Replacements in a minibinder against a DNAJC13 N-terminal domain-containing protein

The target was the DnaJ homologue subfamily C GRV2/DNAJC13 N-terminal domain-containing protein from Mesangiospermae, possibly one domain of it.

Target sequence: VVKHSWRGRYRRILCIAASGVVTLDPTTLAVTNSYDFAADFDRAAPDPNGAAEFSLSVRSDGKGKFKAMRFSSPLRAGILTELHRLRPVHPVVEFPVLHLRRRTQEWAPFKIKVTSLGIELLEVHSGNLRWCLDFRDMDSPAILLLGDNYGRRSAEGGGFVLCPLYGRKSKAFMAASGSTNTLIISSLTKTAKSAIGLSLSIDNSQSMTAADFIARRG

Starting binder sequence: NRRRRRRRRRLREIRKLRKRLKKYAKDQGIDDLRLKEKYLDDGSAIVFKTADGDVFFYQFEDDDDDEEEE

Predicted complex (target, then binder):
Amino acid sequence: VVKHSWRGRYRRILCIAASGVVTLDPTTLAVTNSYDFAADFDRAAPDPNGAAEFSLSVRSDGKGKFKAMRFSSPLRAGILTELHRLRPVHPVVEFPVLHLRRRTQEWAPFKIKVTSLGIELLEVHSGNLRWCLDFRDMDSPAILLLGDNYGRRSAEGGGFVLCPLYGRKSKAFMAASGSTNTLIISSLTKTAKSAIGLSLSIDNSQSMTAADFIARRG
Amino acid sequence: NRRRRRRRRRLREIRKLRKRLKKYAKDQGIDDLRLKEKYLDDGSAIVFKTADGDVFFYQFEDDDDDEEEE
């Protein structure tokens, strides 16, 4: 990462461990700063105005006021994901959904949980995790809109598709109403942006039905 | 070209960094250090992950647009 201070810009190795965050000199590996999660760490957040910039609100030795330490990295989304895995940020929201099973072509009831890391698909009764996708592992486009029965695109009418990277299969979902579909999509895009600084792309240029989705191999 | 030389320079830098981080990990009592290249967007940074789940984020220096050394 690059650390930004009034004195200048410094390269640092950022180490995220269970107990806290350590920055190292990239040449000597000397510890330049150390922040215990329990005593020295308040929050991590993306800069709303910068594409690669983020801040850590931290202090030294459990004393004094928290101060913003500013950094930049092309790996910002990954850094904030790993930090939020250890120090979750809110809100976490759940929505009832139908998930389209490709094999049977049936819509089955599940819950989508939107977290600061991404999406979790939960069984309705047990709450058992059936599938998950981190925002940082989503493709471009990250979200496809399903059309209505007449092939018209509508976030409100047809549902949506979540598109993973790395050859993972996409999954189609539909809420009970178009307004709930829109609310889920908004929750995903707003959460990804506010938690890890990632702008999820939505492709609403295609008129894809559930049948079109089933016909696709991916 | 320029892209090939840049890649070779970065590979040498990765090897040096990996050796130093292995020494650091031994000094801290960490047994393994794994390189996870799938965290590289454009090759400007790398991620190392240990067996204990510690994650190290290293960023290369900016590209040099200076003359080729041919």

However plausible they seem, the structures and binding effects described here were all predicted, not measured.

The first candidate carried F56→L in the binder's third strand, where F56 lay against target I13, C15 and L24. With this replacement in place, the binder was predicted to bind about as before. Leucine kept I13 and C15 but lost L24, while binder Y24 gained target L29 and binder Y58 stopped packing against target R11. A smaller hydrophobic side chain apparently sufficed here. The starting design remained the parent sequence, the best so far on which each candidate was built.

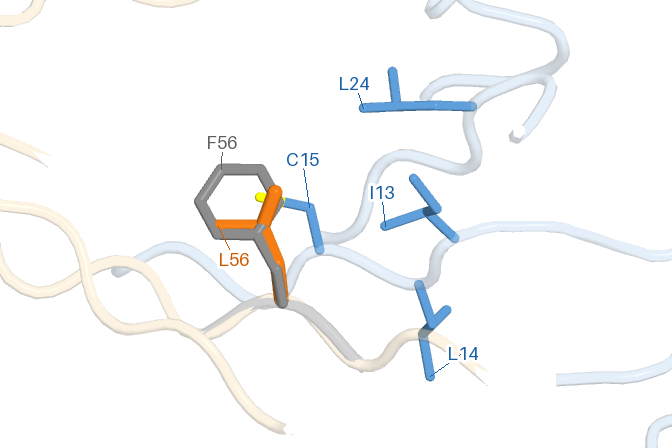
F56→L beside target I13, C15 and L24, with the old side chain gray, the new one orange and target residues blue. Only one of the repeated predictions is pictured each time, with dashes for its possible hydrogen bonds; a bond that most other predictions lack is treated as absent in the text.

The next candidate combined F57→V and Q59→L in the same strand. F57 made a backbone hydrogen bond with target L14 and touched I16, L75, G78 and I79; Q59 had a backbone hydrogen bond to target R11 and rested on P74. The predicted effect on binding was negative. No reliable bound structure emerged. Valine may have been too short to fill the hydrophobic site between the target's strand and helix, though Q59→L could also have contributed.

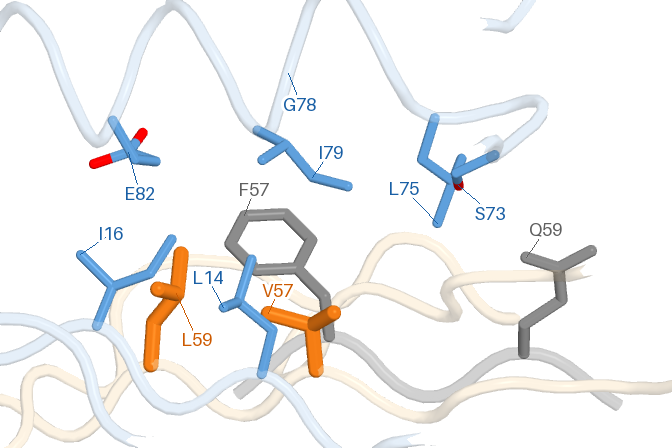
F57→V and Q59→L with target L14, I16, L75, G78 and I79.

D54→W and F56→Y changed two third-strand residues, the first touching target A17 and the second I13, C15 and L24. The candidate's modelled affinity appeared lower than that of the parent sequence. Its placement on the target was uncertain. Tryptophan may have been too bulky beside A17, but its effect was not separated from that of the tyrosine.

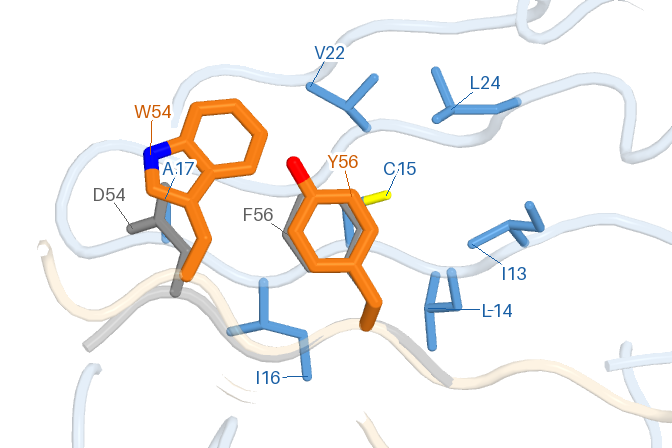
D54→W and F56→Y with target I13, C15, A17 and L24.

Y24→R and F57→L replaced two aromatic residues: Y24, in the binder's first helix, touched target L24, and F57 sat among target I16, L75, G78 and I79. What the pair produced was weaker predicted binding. The complex could not be modelled with confidence. Losing either ring might have left hydrophobic target surface poorly covered.

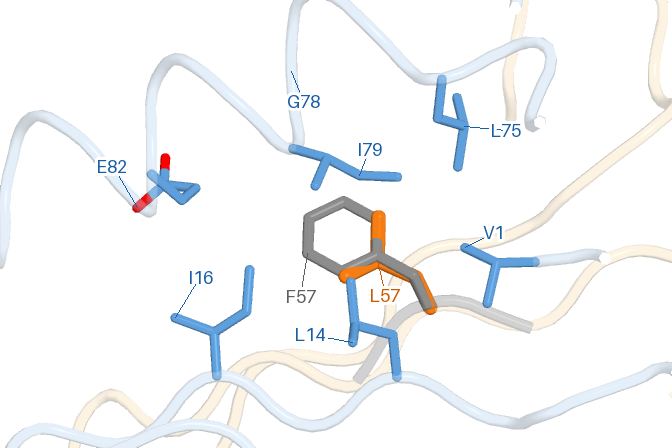
F57→L among target I16, L75, G78 and I79.

L17→S changed a first-helix residue that only grazed target I13. Once serine was introduced, the binder was expected to hold the target more loosely. No dependable binding arrangement was found. So slight an original contact hardly explained the loss; perhaps leucine supported the binder's own fold, as serine is more polar and less favorable in helices.

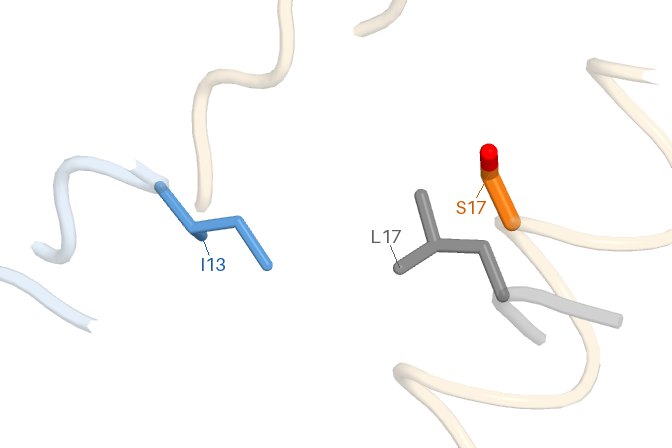
L17→S near target I13.

F56→L and F57→I replaced neighboring rings, one facing target I13, C15 and L24, the other I16, L75, G78 and I79. Their computed effect on binding was negative. The model could not place this binder reliably. Since F56→L alone had been tolerated, suspicion fell on isoleucine at 57, or on losing both rings together.

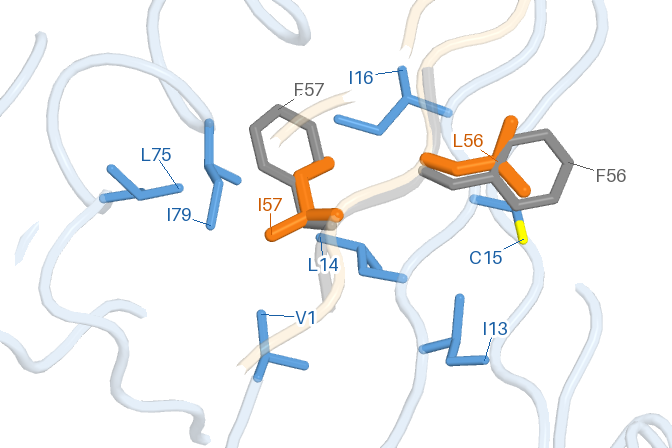
F56→L and F57→I with target I13, C15, I16, L75 and I79.

V55→K was tried with E61→K. V55, in the third strand, shared a backbone hydrogen bond with target I16, and E61, in the following loop, formed a salt bridge with target R11. Predicted affinity came out higher than that of the parent sequence, and both replacements were carried forward. K55 retained the backbone bond and added packing and a salt bridge with target E82. K61 still touched R11, without the salt bridge. Binder R20 gained a hydrogen bond to the backbone of target P26, binder F57 gained packing with target L14, and binder Q59 left target P74. The new charge pair with E82 was the likeliest benefit, although neither lysine was tested alone.

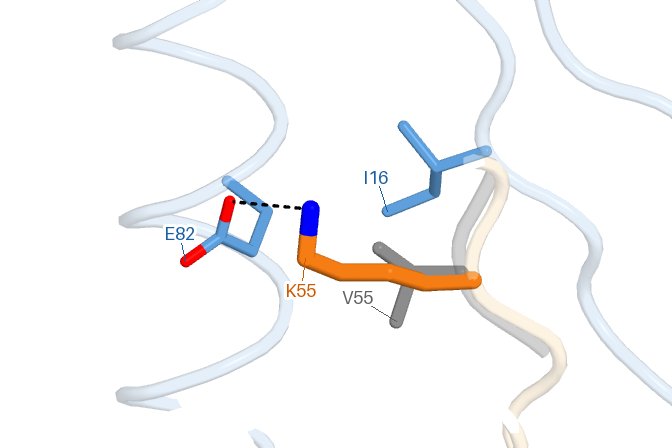
V55→K with target I16 and E82.

S44→A and A45→E came next. Loop residue S44 brushed target P74, while A45, in the second strand, lay against P74 and L75. What these replacements produced was far weaker predicted binding. No trustworthy complex was obtained. A likely cause was the larger, charged glutamate pressed against two nonpolar residues, though the loss of serine may also have mattered.

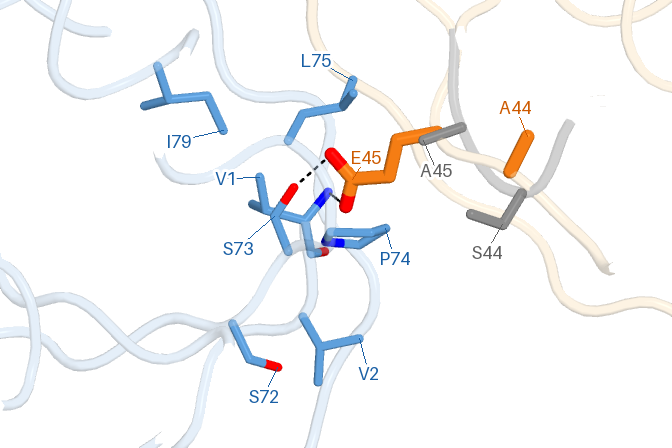
S44→A and A45→E near target P74 and L75.

D41→N altered a loop residue with no lasting target contact, and the accompanying F56→Y altered the ring on target I13, C15 and L24. With both introduced, the binder was predicted to bind much as before, and the parent sequence stayed unchanged. N41 remained out of steady contact, and Y56 kept the partners of phenylalanine. Binder L40 reached target L75, and binder Q59 regained target P74. The site seemed to accommodate a hydroxyl, which made tryptophan the likelier problem in the earlier D54→W and F56→Y candidate.

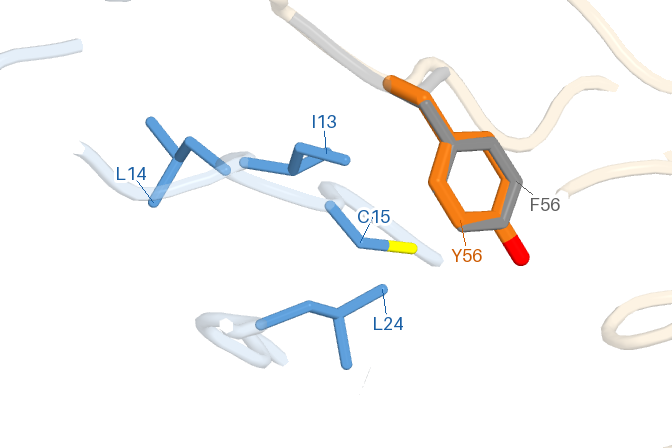
F56→Y beside target I13, C15 and L24.

V47→T was paired with D54→I. V47, in the second strand, made marginal contact with target L75, and D54 rested on target A17. The predicted effect on binding was positive, and this candidate became the parent sequence. T47 still only skimmed L75, and I54 packed against A17. Binder L40 now touched target P74 and L75, and binder Q59 touched P74, while binder R20 lost its bond to target P26. Isoleucine plausibly suited the alanine methyl group better than aspartate had, and both new residues are β-branched, which favors strands. The credit could not be divided between them.

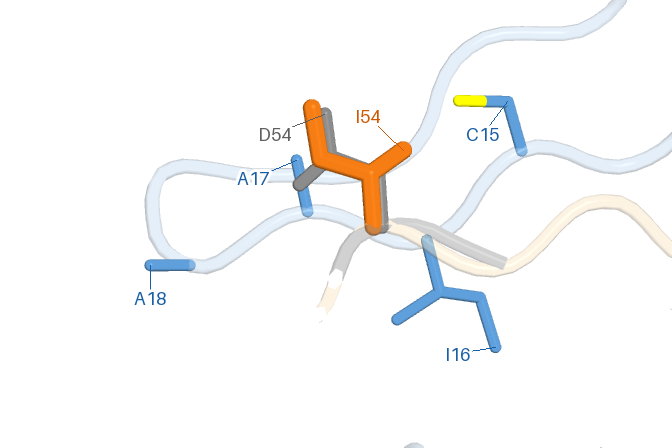
D54→I with target C15, I16, A17 and A18.

I46→M and Y58→F followed. I46, in the second strand, scarcely reached target L75; Y58, in the third, hydrogen-bonded to target R11 and lay on I13. Compared with the parent sequence, the candidate had lower computed affinity. M46 stayed at the margin of L75, and F58 kept I13 but lost the bond to R11. Removal of the tyrosine hydroxyl offered the simplest explanation, though methionine could have disturbed the binder's own packing.

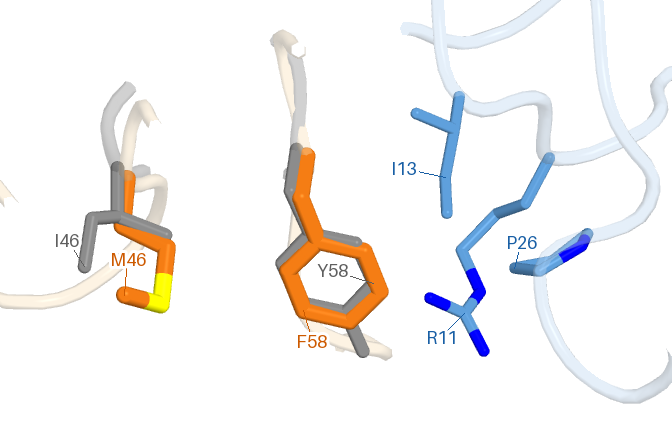
Y58→F and I46→M with target R11, I13 and P26.

I54→L and F56→N changed the residue on target A17 and the ring covering target I13, C15 and L24. What resulted was much weaker predicted binding. The bound arrangement was too uncertain to show new contacts. Leucine and tyrosine had each been accommodated at 56, so the small, polar asparagine probably failed to cover this hydrophobic patch. Losing β-branching at 54 may have added to the cost.

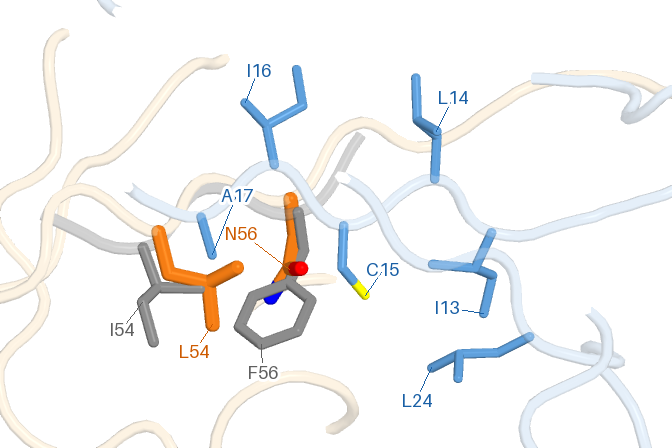
I54→L and F56→N with target I13, C15, A17 and L24.

F57→Y was combined with K61→L. In this parent sequence, F57 touched target L14, I16, L75, G78, I79 and E82, and K61 lay against the similarly charged target R11. Once the pair was introduced, the binder was modelled as binding more loosely. Y57 kept the backbone bond to L14 but lost G78 and E82; L61 still touched R11, and binder A45 gained target P74. The hydroxyl may have fitted poorly against the target helix, outweighing any relief of repulsion at 61.

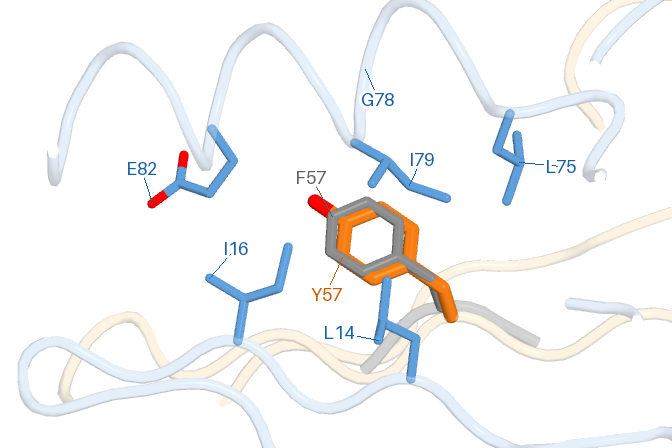
F57→Y among target L14, I16, L75, G78, I79 and E82.

F57→I and K61→W revisited the same positions, the ring between target I16, L75 and I79 and the lysine beside target R11. Their predicted effect on binding was strongly negative. No convincing bound structure remained. Every candidate that replaced F57 had fared worse, suggesting that the site preferred a flat, nonpolar ring, although each had also carried another replacement, here a bulky tryptophan.

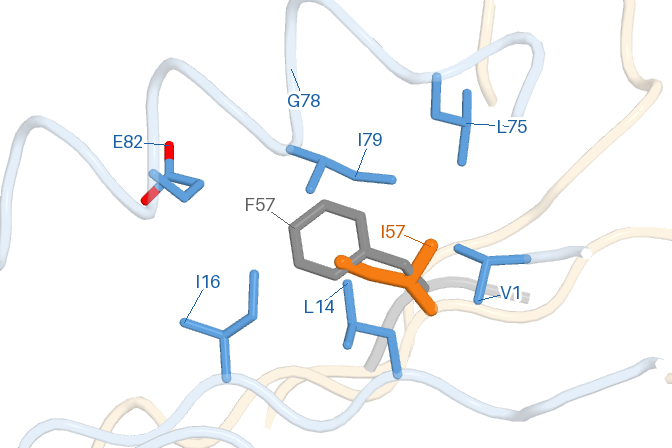
F57→I among target L14, I16, L75, G78, I79 and E82.

E13→Y and A45→P changed a first-helix glutamate that formed a salt bridge with target R11 and the strand alanine on target L75. Modelled affinity appeared far lower than that of the parent sequence. The binder had no well-defined position on the target. Proline lacks a backbone amide hydrogen and may have distorted the second strand, while tyrosine could not have preserved the salt bridge. Either could have been responsible.

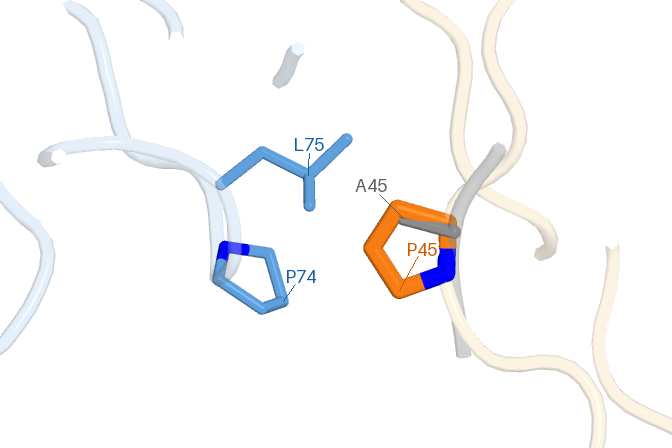
A45→P beside target P74 and L75.

D31→T was made alone, at a binder loop position without steady target contact. What it produced was tighter predicted binding, and it entered the parent sequence. T31 made no steady contact either, so the interface did not explain the gain. An effect on the loop's conformation or the binder's charge was possible.

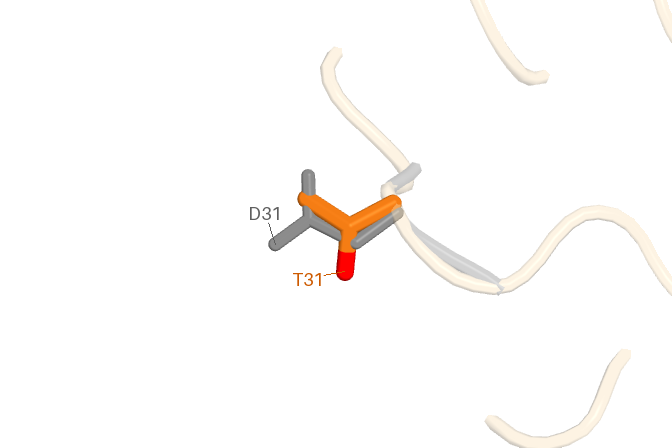
D31→T, with no target residue near enough to be drawn.

Y24→W and F56→L changed two binder residues that both touched target L24, with F56 also covering I13 and C15. With these in place, the binder was predicted to bind far more loosely. W24 touched target L24 and L29, while L56 kept I13 and C15 but lost L24. Binder R20 gained a bond to the backbone of target P26 and contact with T27, and binder F57 lost target E82. Because F56→L had been neutral in the starting design, the tryptophan or the combination probably unsettled the fit, despite the added contacts.

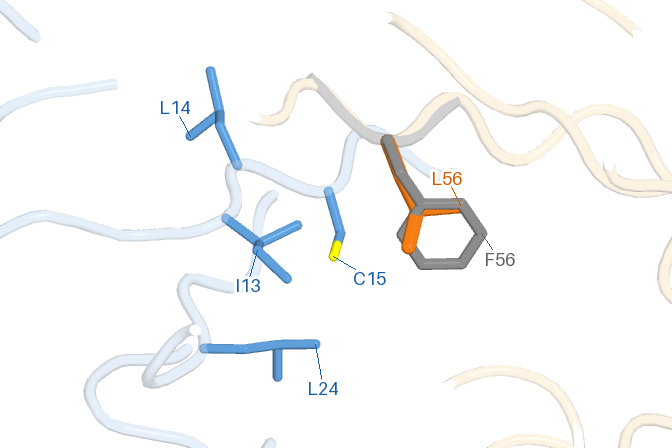
F56→L with target I13, L14, C15 and L24.

Y24→W was then paired with K38→E. Binder Y24 rested on target L24, and K38, in the first strand, had no persistent target contact. The computed effect on binding was negative. W24 packed against target L24 and L29 and hydrogen-bonded to the L29 backbone, while E38 made no steady contact. Binder A45 and Q59 gained target P74 and V1, respectively, but binder L40 and F57 lost target L75 and E82. Both W24 candidates lost that E82 contact, hinting that the larger ring shifted the binder, though the charge reversal at 38 could also have mattered.

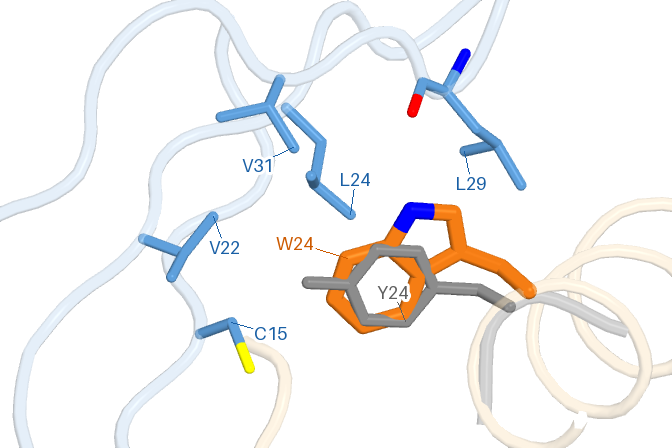
Y24→W with target C15, V22, L24, L29 and V31.

The best design overall was the one reached with D31→T, which also carried V47→T, D54→I, V55→K and E61→K. It was predicted to bind far better than the starting design, with a confidently modelled interface.

Final binder sequence: NRRRRRRRRRLREIRKLRKRLKKYAKDQGITDLRLKEKYLDDGSAITFKTADGIKFFYQFKDDDDDEEEE

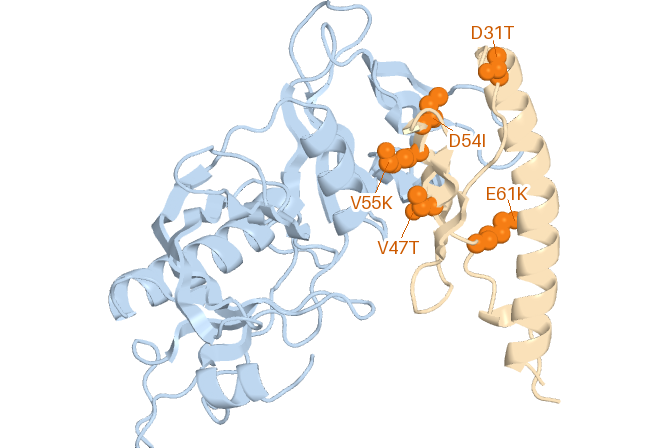
The whole final complex, with the target pale blue, the binder pale orange and side chains that differ from the start as orange spheres.

The predictions favored a binder whose third strand paired with the target backbone, through binder positions 55 and 57 to target I16 and L14, with hydrophobic side chains on both faces. Phenylalanine was preferred at 57, against target I16, L75, G78 and I79. Position 56 called for a sizeable hydrophobic or aromatic residue over target I13 and C15, with phenylalanine the safest choice. Around this core, the best design had isoleucine at 54 on target A17, lysine at 55 paired with target E82, and tyrosine at 58 bonded to target R11. Binder L40 and a small A45 covered the target's P74–L75 loop, while binder R20, L21 and Y24 met the stretch from target L24 to L29. Away from the interface, threonine was favored over aspartate at 31.

The predictions disfavored serine at binder position 17. On the less certain evidence of paired replacements, they also argued against aliphatic residues or tyrosine at 57, asparagine at 56, glutamate or proline at 45, tryptophan at 54, arginine or tryptophan at 24, and removal of the hydroxyl at 58.